Serine O-acetyltransferase, here from Pseudomonadales, acetylates serine on the way to cysteine. The site on this target ran from a helix and loop around L62 and P65, across a surface bearing F173 and T191, to the C-terminal residues around L216. The binder was a 65-residue miniprotein of three helices.

Target sequence: MGPLIDRSILCRSSFWQALSSLLSAKLSIQTVSMDIWLECFADAHGPEAEEAAKDDLAATLLRDPAAENLLVPFLCYKGFHALQCHRVAHQLWNARRRTLARLLQSRVSEVFGVDIHPAVPVGRRVFIDHATGIVIGETASIGNDVSILQKVTLGGTGKEYGDRHPKIRDRAFIAAGATILGNIEIGFASTVGAGSVVLEPVPPYSTVVGVPARILCTNGL

Starting binder sequence: MTKKEKVKEYVELYFEVQRGFANGPNPEEKAKRFQKLLNELIDEGYGEEMAKIFREASEEVKKEQ

Folding the sequences together gives this model.
């Protein structure tokens, strides 16, 4: 079922060129030309970066029931787009091109509705669904195989300096509109229910819901 | 249960999670089941066979509303 297009995208030798052209065009504005973004994507290009982007696309197809093939998420999904732009911004940040990374962060927020600080490390195979309204603070971290839906906030309480934002461990599922505040761990394979306000750590395999969030259950191994 | 049946159940639970399941019936059972199925899906990974199964199951769930 529609798999020819999906496989074609993943196997194309020009995958990175198509991705960088698409996203650089979307990021362009009268005051910041497409050429700047094309250079950023070219500088970020490499086997590891290309495989990470392909893995994210495949993860989107596998975890999003609404996706029919790889072409629609590749062309149209702001969550996928914002994530790829963030991976470039993170590289710029680590290369000490921090003003440019913050400019990219700003454009990504304006274009895709996703505001992730460039310092945030993000693991492999991350799925961002619907995306709009996501805000992720500077000292947060996101593990492998994490899912994050729209309107999620990973923020600080306002009472801390330094390392002050949540740590999202591998396979965590953060449902729509959740607000997670403080330097707290969201454990391996845990679930944060839609609209929850999480102020305390979430143990592995646990599901929390509510305002303030409380443990609904913990899954056995 | 077949792989397709498990994937169909995952898709149904995914939609329930989007709508908020905590105040509906059997919220603990649904939460545990969703996590289990999501972890199995991640373990399986993306491949041609899995992609076909996932798309067929998703189409069936959408038709059933």
């Amino acid at each position: 079922m529609g798999p020819l297009i999906d496989r074609s995208i993943l196997c194309r030798s020009s995958f990175w060129q198509a991705l960088s052209s698409l996203l650089s065009a979307k990021l362009s504005i009268q005051t910041v030309s497409m050429d700047i973004w094309l250079e950023c994507f070219a500088d970020a290009h490499g086997p590891e970066a290309e495989e990470a982007a392909k893995d994210d696309l495949a993860a989107t197809l596998l975890r999003d029931p609404a996706a029919e093939n790889l072409l629609v998420p590749f062309l149209c999904y702001k969550g996928f787009h914002a994530l790829q732009c963030h991976r470039v911004a993170h590289q710029l940040w680590n290369a000490r091109r921090r003003t440019l990374a913050r400019l990219l962060q700003s454009r990504v927020s304006e274009v895709f509705g996703v505001d992730i600080h460039p310092a945030v490390p993000v693991g492999r195979r991350v799925f961002i669904d619907h995306a709009t309204g996501i805000v992720i603070g500077e000292t947060a971290s996101i593990g492998n195989d994490v899912s994050i839906l729209q309107k999620v906030t990973l923020g600080g309480t306002g009472k801390e300096y330094g390392d002050r934002h949540p740590k999202i461990r591998d396979r965590a599922f953060i449902a729509a509109g959740a607000t997670i505040l403080g330097n707290i761990e969201i454990g391996f394979a845990s679930t944060v229910g839609a609209g929850s306000v999480v102020l305390e750590p979430v143990p592995p395999y646990s599901t929390v819901v509510g305002v303030p969030a409380r443990i609904l259950c913990t899954n056995g191994l | 249960m077949t792989k397709k049946e498990k994937v169909k159940e995952y898709v149904e639970l995914y939609f329930e999670v989007q709508r908020g399941f905590a105040n509906g019936p059997n919220p603990e059972e649904k939460a545990k089941r969703f996590q289990k199925l999501l972890n199995e899906l991640i373990d399986e990974g993306y491949g041609e066979e899995m992609a076909k199964i996932f798309r067929e199951a998703s189409e069936e769930v959408k038709k059933e509303q």

All structures, and all gains and losses in binding, were computed rather than measured. Each variant was made from, and compared with, the running best, initially the starting binder. Swaps always refer to binder residues.

## Variant 1: Y10Q/F15L/E59K

The Y10Q/F15L/E59K variant was predicted to lose much of its affinity. In helix 1, Y10 had hydrogen-bonded to the backbone of target R63, and F15 had rested on target P65. E59K removed a like-charge pairing with target E68, but the variant could not be placed reliably, so any benefit was hidden.

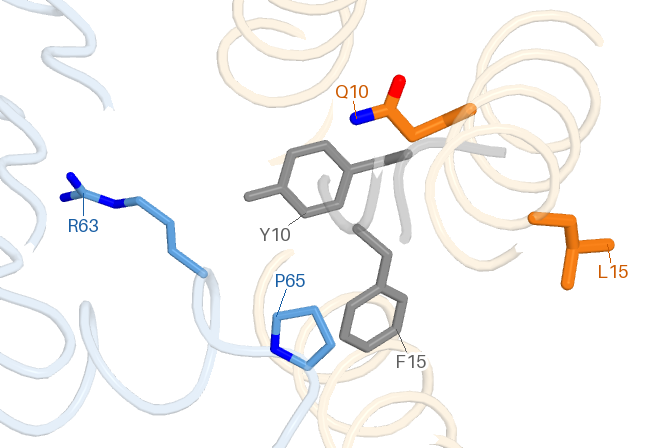
Y10Q and F15L overlaid on the earlier pose near target R63 and P65, with old side chains gray, new ones orange and target residues blue. In every panel, a dashed line is a polar contact in that particular model; the text counts only contacts that most of the models share.

## Variant 2: A31N/Q35E/Y46A

The binder bearing A31N/Q35E/Y46A was predicted to engage the target far less tightly. In helix 2, A31 had lain against target T207, while Q35 had hydrogen-bonded to target T191, T207 and nearby backbone. Glutamate cannot donate such bonds, and alanine lacks the ring that Y46 had set against target L10, A58 and L61. No dependable pose emerged to separate these effects.

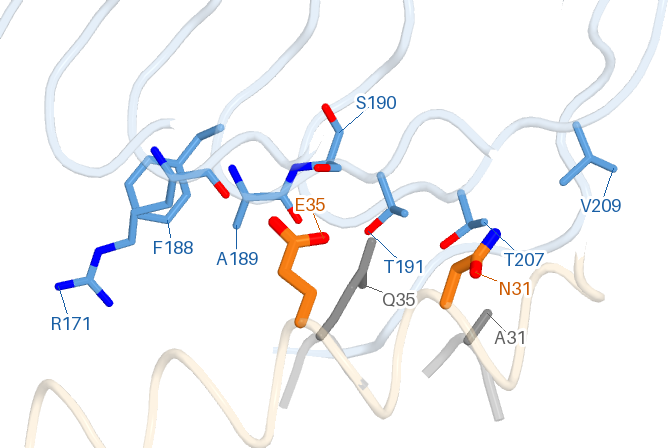
Q35E and A31N overlaid on the earlier pose near target A189, T191 and T207.

## Variant 3: Y14R/D43W/R55V

Y14R/D43W/R55V rendered the binder much less potent in the prediction. R14 formed salt bridges with target D64 and D129, but lacked the tyrosine's contacts with target F127 and F173. W43 gave up a salt bridge to target R171, and V55 only grazed target E68. The new charge pairs apparently did not cover these losses.

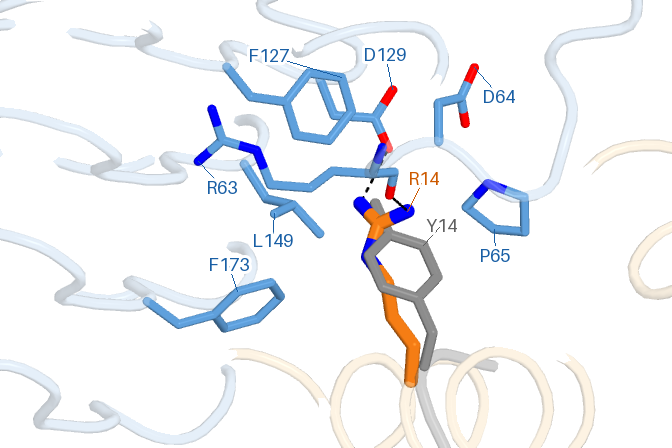
Y14R among target D64, P65, F127, D129 and F173.

## Variant 4: Y14P/L41F

The Y14P/L41F variant suffered a large loss of predicted affinity, and its pose was uncertain. Proline removed both the ring and the hydroxyl of Y14 and may have distorted helix 1. Phenylalanine added bulk where L41 had met target L62.

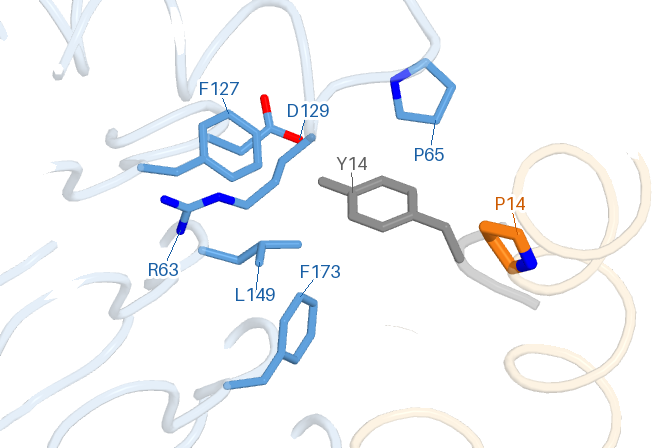
Y14P overlaid on the earlier pose near target P65, F127, D129 and F173.

## Variant 5: F21W/D43P/S58G

With F21W/D43P/S58G, modelled binding was far weaker than for the running best. P43 lost the salt bridge to target R171, G58 scarcely reached target P65, and W21, like F21, made only glancing contact. Binder F54 also left target R63 and D64. Proline and glycine both tend to destabilize helices, which may have contributed.

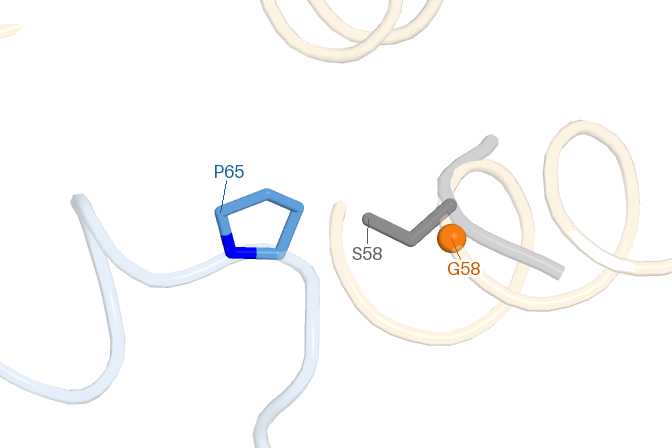
S58G beside target P65.

## Variant 6: V11N/Y14K/E28D

V11N/Y14K/E28D made the binder less potent by prediction. N11 stayed on target P65. K14 paired with target D129 and touched F173, but lost P65 and F127, while the shorter D28 kept target C217 and lost L216. The binder shifted, gaining contacts near target T191 but breaking the bond from its Y10 to target R63.

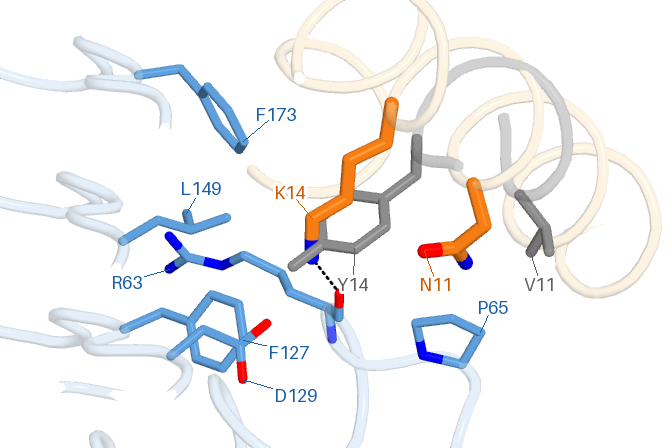
Y14K and V11N near target P65, F127, D129 and F173.

## Variant 7: E28Y/Q35Y/E48Q

The E28Y/Q35Y/E48Q variant lost affinity heavily in the calculation and had no trustworthy pose. Neutral Q48 could not preserve the salt bridge to target R7. The tyrosines may also have been too bulky, one beside target L216 and C217, the other in the polar niche around target T191.

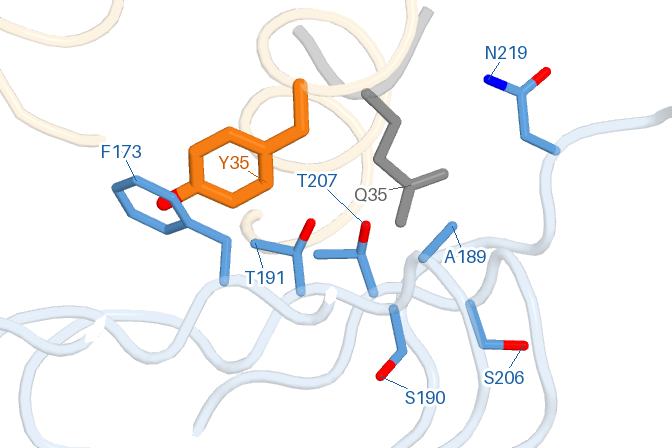
Q35Y overlaid on the earlier pose near target A189, T191 and T207.

## Variant 8: Q35T/A51E

The binder bearing Q35T/A51E was predicted to engage the target more tightly, and it became the running best. The short T35 gave up the glutamine's hydrogen bonds and only brushed the niche. In helix 3, E51 reached target L61 where alanine had made no lasting contact, and binder M50 met target L62. This added packing may have outweighed the lost bonds, although neither swap was tested alone.

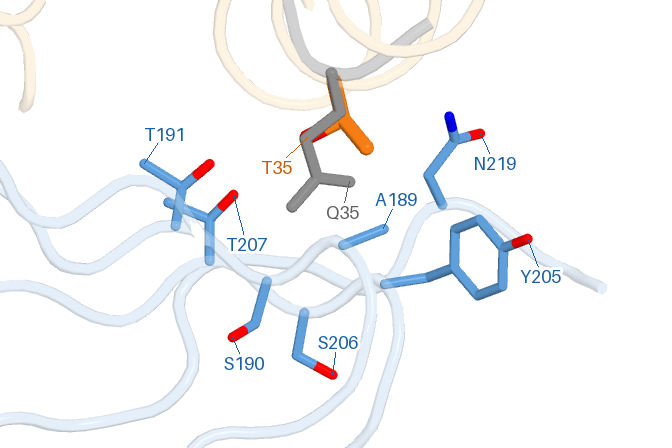
Q35T near target A189, T191, Y205 and T207.

## Variant 9: F15L/L41K

F15L/L41K sharply reduced the predicted potency. L15 no longer held target P65, and K41 traded nonpolar contact with target L62 for a hydrogen bond to its backbone. The pose moved, separating binder A22, Y46 and E48 from target V209, L10 and R7, respectively. Contacts gained elsewhere apparently did not compensate.

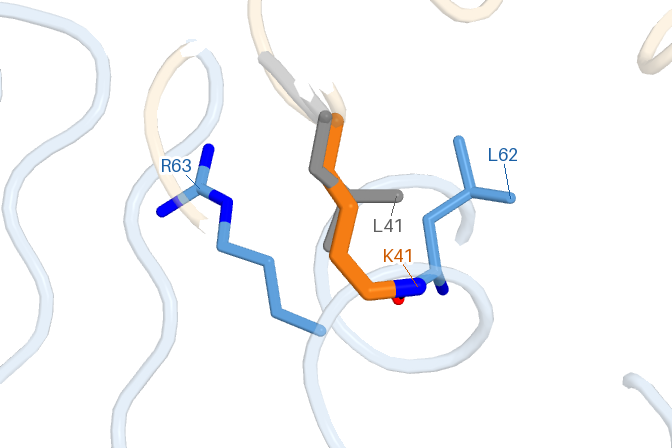
L41K beside target L62 and R63.

## Variant 10: Q18A/T35R/G47S

The Q18A/T35R/G47S variant gained predicted affinity and became the running best. R35 hydrogen-bonded to target T191 and the backbone of R171, A189 and S190, and lay against A189 and N219. Arginine's reach and several donor groups suit backbone carbonyls, making it a plausible, though not isolated, source of the gain. A18 largely withdrew from target L149, position 47 remained out of steady contact, and binder N39 lost its bond to target R171.

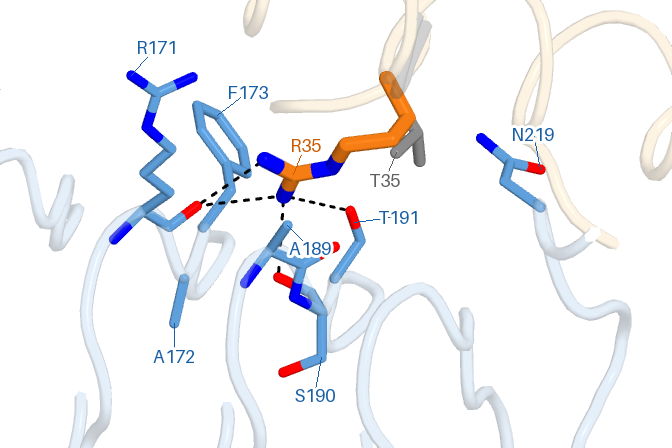
T35R among target R171, A189, S190, T191 and N219.

## Variant 11: R35K/I42A/R55F

The binder bearing R35K/I42A/R55F was expected to bind far less tightly, and its placement was unreliable. Lysine kept the charge at position 35 but not the branched array of donors. Alanine shortened the side chain that had met target D145 and R171, and phenylalanine could not reproduce the bonds from R55 to the backbone of target L61 and A67.

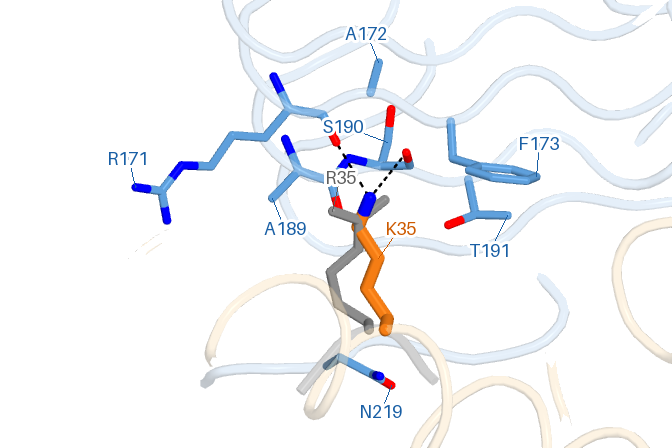
R35K near target R171, A189, S190 and T191.

## Variant 12: E28I/Y46E/E51R

E28I/Y46E/E51R left the binder less potent in the model. I28 preserved the contacts with target L216 and C217, although neighbouring binder P27 lost L216. E46 retained target A58 and L62 but lost L10, and R51 made only marginal contact with target L61. Thinner packing on this nonpolar patch was a likely cost.

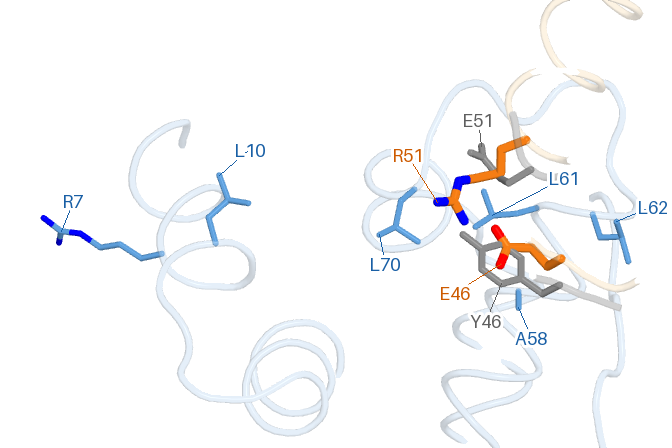
Y46E and E51R near target L10, A58, L61 and L62.

## Variant 13: N26K/A31M/K52E

The N26K/A31M/K52E variant showed a steep fall in computed affinity. Positions 26 and 52 made no steady target contact before or after. M31 lost the alanine's contact with target T207, and the binder moved, detaching its V17, F21 and A22 from target F173, L216 and V209. Methionine may have been too large to fit.

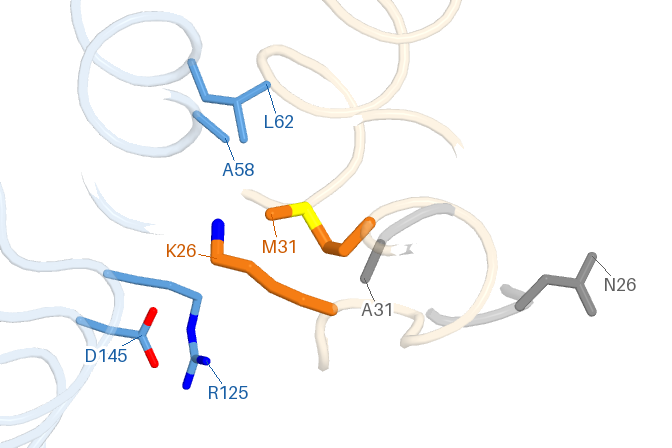
A31M and N26K with target A58, L62, R125 and D145, the old binder overlaid on the new pose.

## Variant 14: F21T/F34Y/S58A

Carrying F21T/F34Y/S58A, the binder was predicted to hold the target less tightly. Y34 and A58 of the binder kept the contacts with target F173 and P65. In the loop, however, T21 lost target L216, as did binder P27, suggesting that the phenylalanine had helped secure this edge.

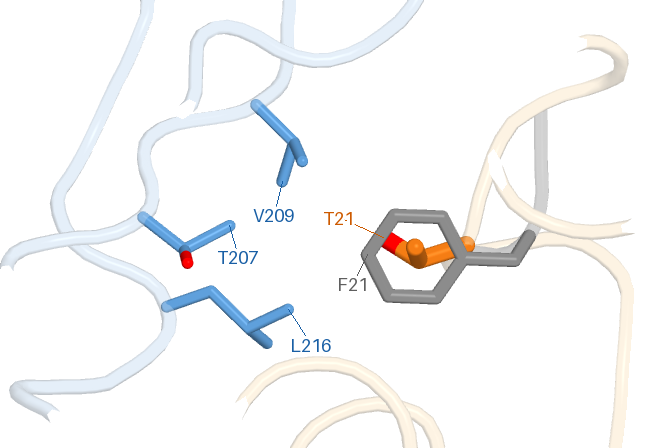
F21T near target T207, V209 and L216.

## Variant 15: A18L/A31L/L41V

A18L/A31L/L41V greatly lowered the modelled potency and left the pose unresolved. A18 had skirted target L149 and A175, and L41 had only grazed target L62. Because position 18 had earlier accommodated glutamine, crowding seemed more likely at position 31, against target T207.

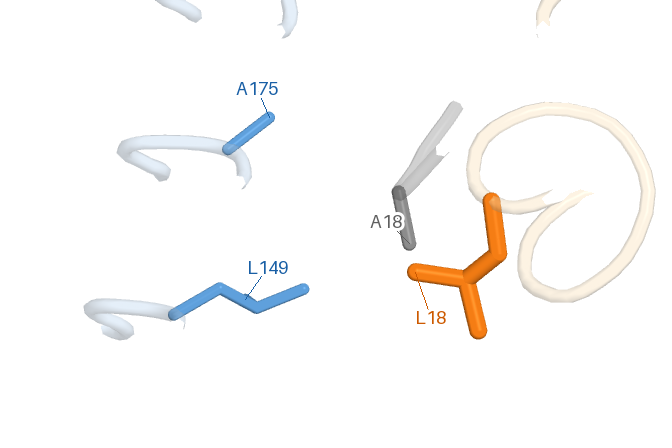
A18L overlaid on the earlier pose near target L149 and A175.

## Variant 16: Y10N/I42W

The Y10N/I42W variant was computed to lose a great deal of affinity. W42 kept target D145 and R171 and added R63, whereas the short N10 lost both the packing and the backbone hydrogen bond at R63. Losing the tyrosine was the more evident cost, though tryptophan's bulk could also have mattered.

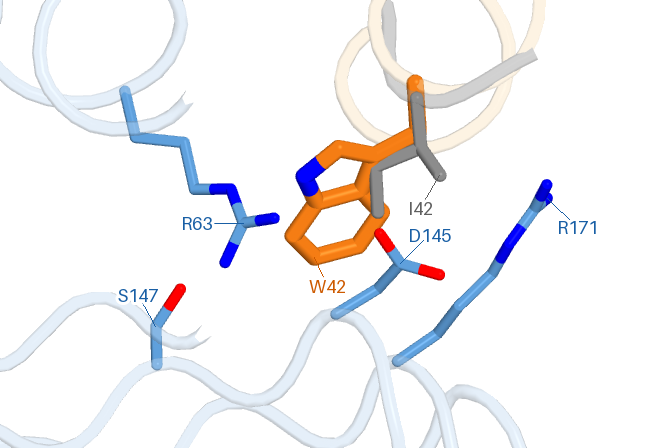
I42W among target R63, D145, S147 and R171.

## Variant 17: A31Q/Y46V

The binder bearing A31Q/Y46V engaged the target much less tightly in the prediction. V46 touched target A58 and L62 but fell short of L10. Q31 still met target T207, yet binder F21, A22 and P27 came away from target L216 and V209, as though the longer side chain had propped that end open.

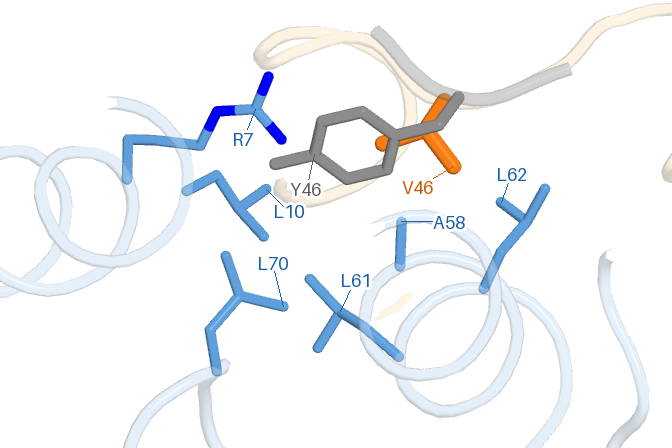
Y46V near target L10, A58, L61 and L62.

## The overall best design

Variant 10 was the overall best, differing from the start by Q18A/Q35R/G47S/A51E. Its interface was modelled with confidence, and its predicted binding was far better than that of the starting binder.

Final binder sequence: MTKKEKVKEYVELYFEVARGFANGPNPEEKAKRFRKLLNELIDEGYSEEMEKIFREASEEVKKEQ

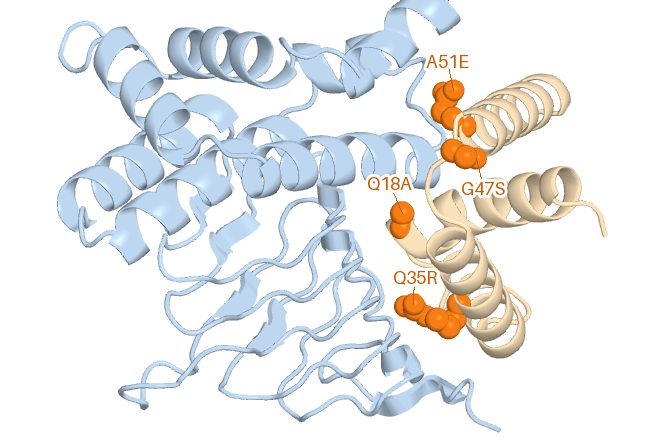
The final complex, with the target pale blue, the binder pale orange and the side chains changed from the start as orange spheres.

## What the predictions favored

Because swaps always came in groups, the preference at each position was an inference. The predictions favored aromatic binder residues across the site: Y10 at target R63, Y14 between target P65, F127 and F173 with its hydroxyl on D129, F15 on target P65, F21 on target L216, and Y46 reaching target L10, A58 and L62.

At binder position 35, the best design used arginine to donate hydrogen bonds around target A189 and T191, although threonine had also appeared in an improved variant. Binder E51 on target L61, R55 on nearby backbone, and I42 and D43 at target R171 completed the favored pattern.

The predictions argued against enlarging binder A31 opposite target T207, shrinking the aromatic side chains, trading Y14 for a positive charge, or placing proline or glycine within the helices.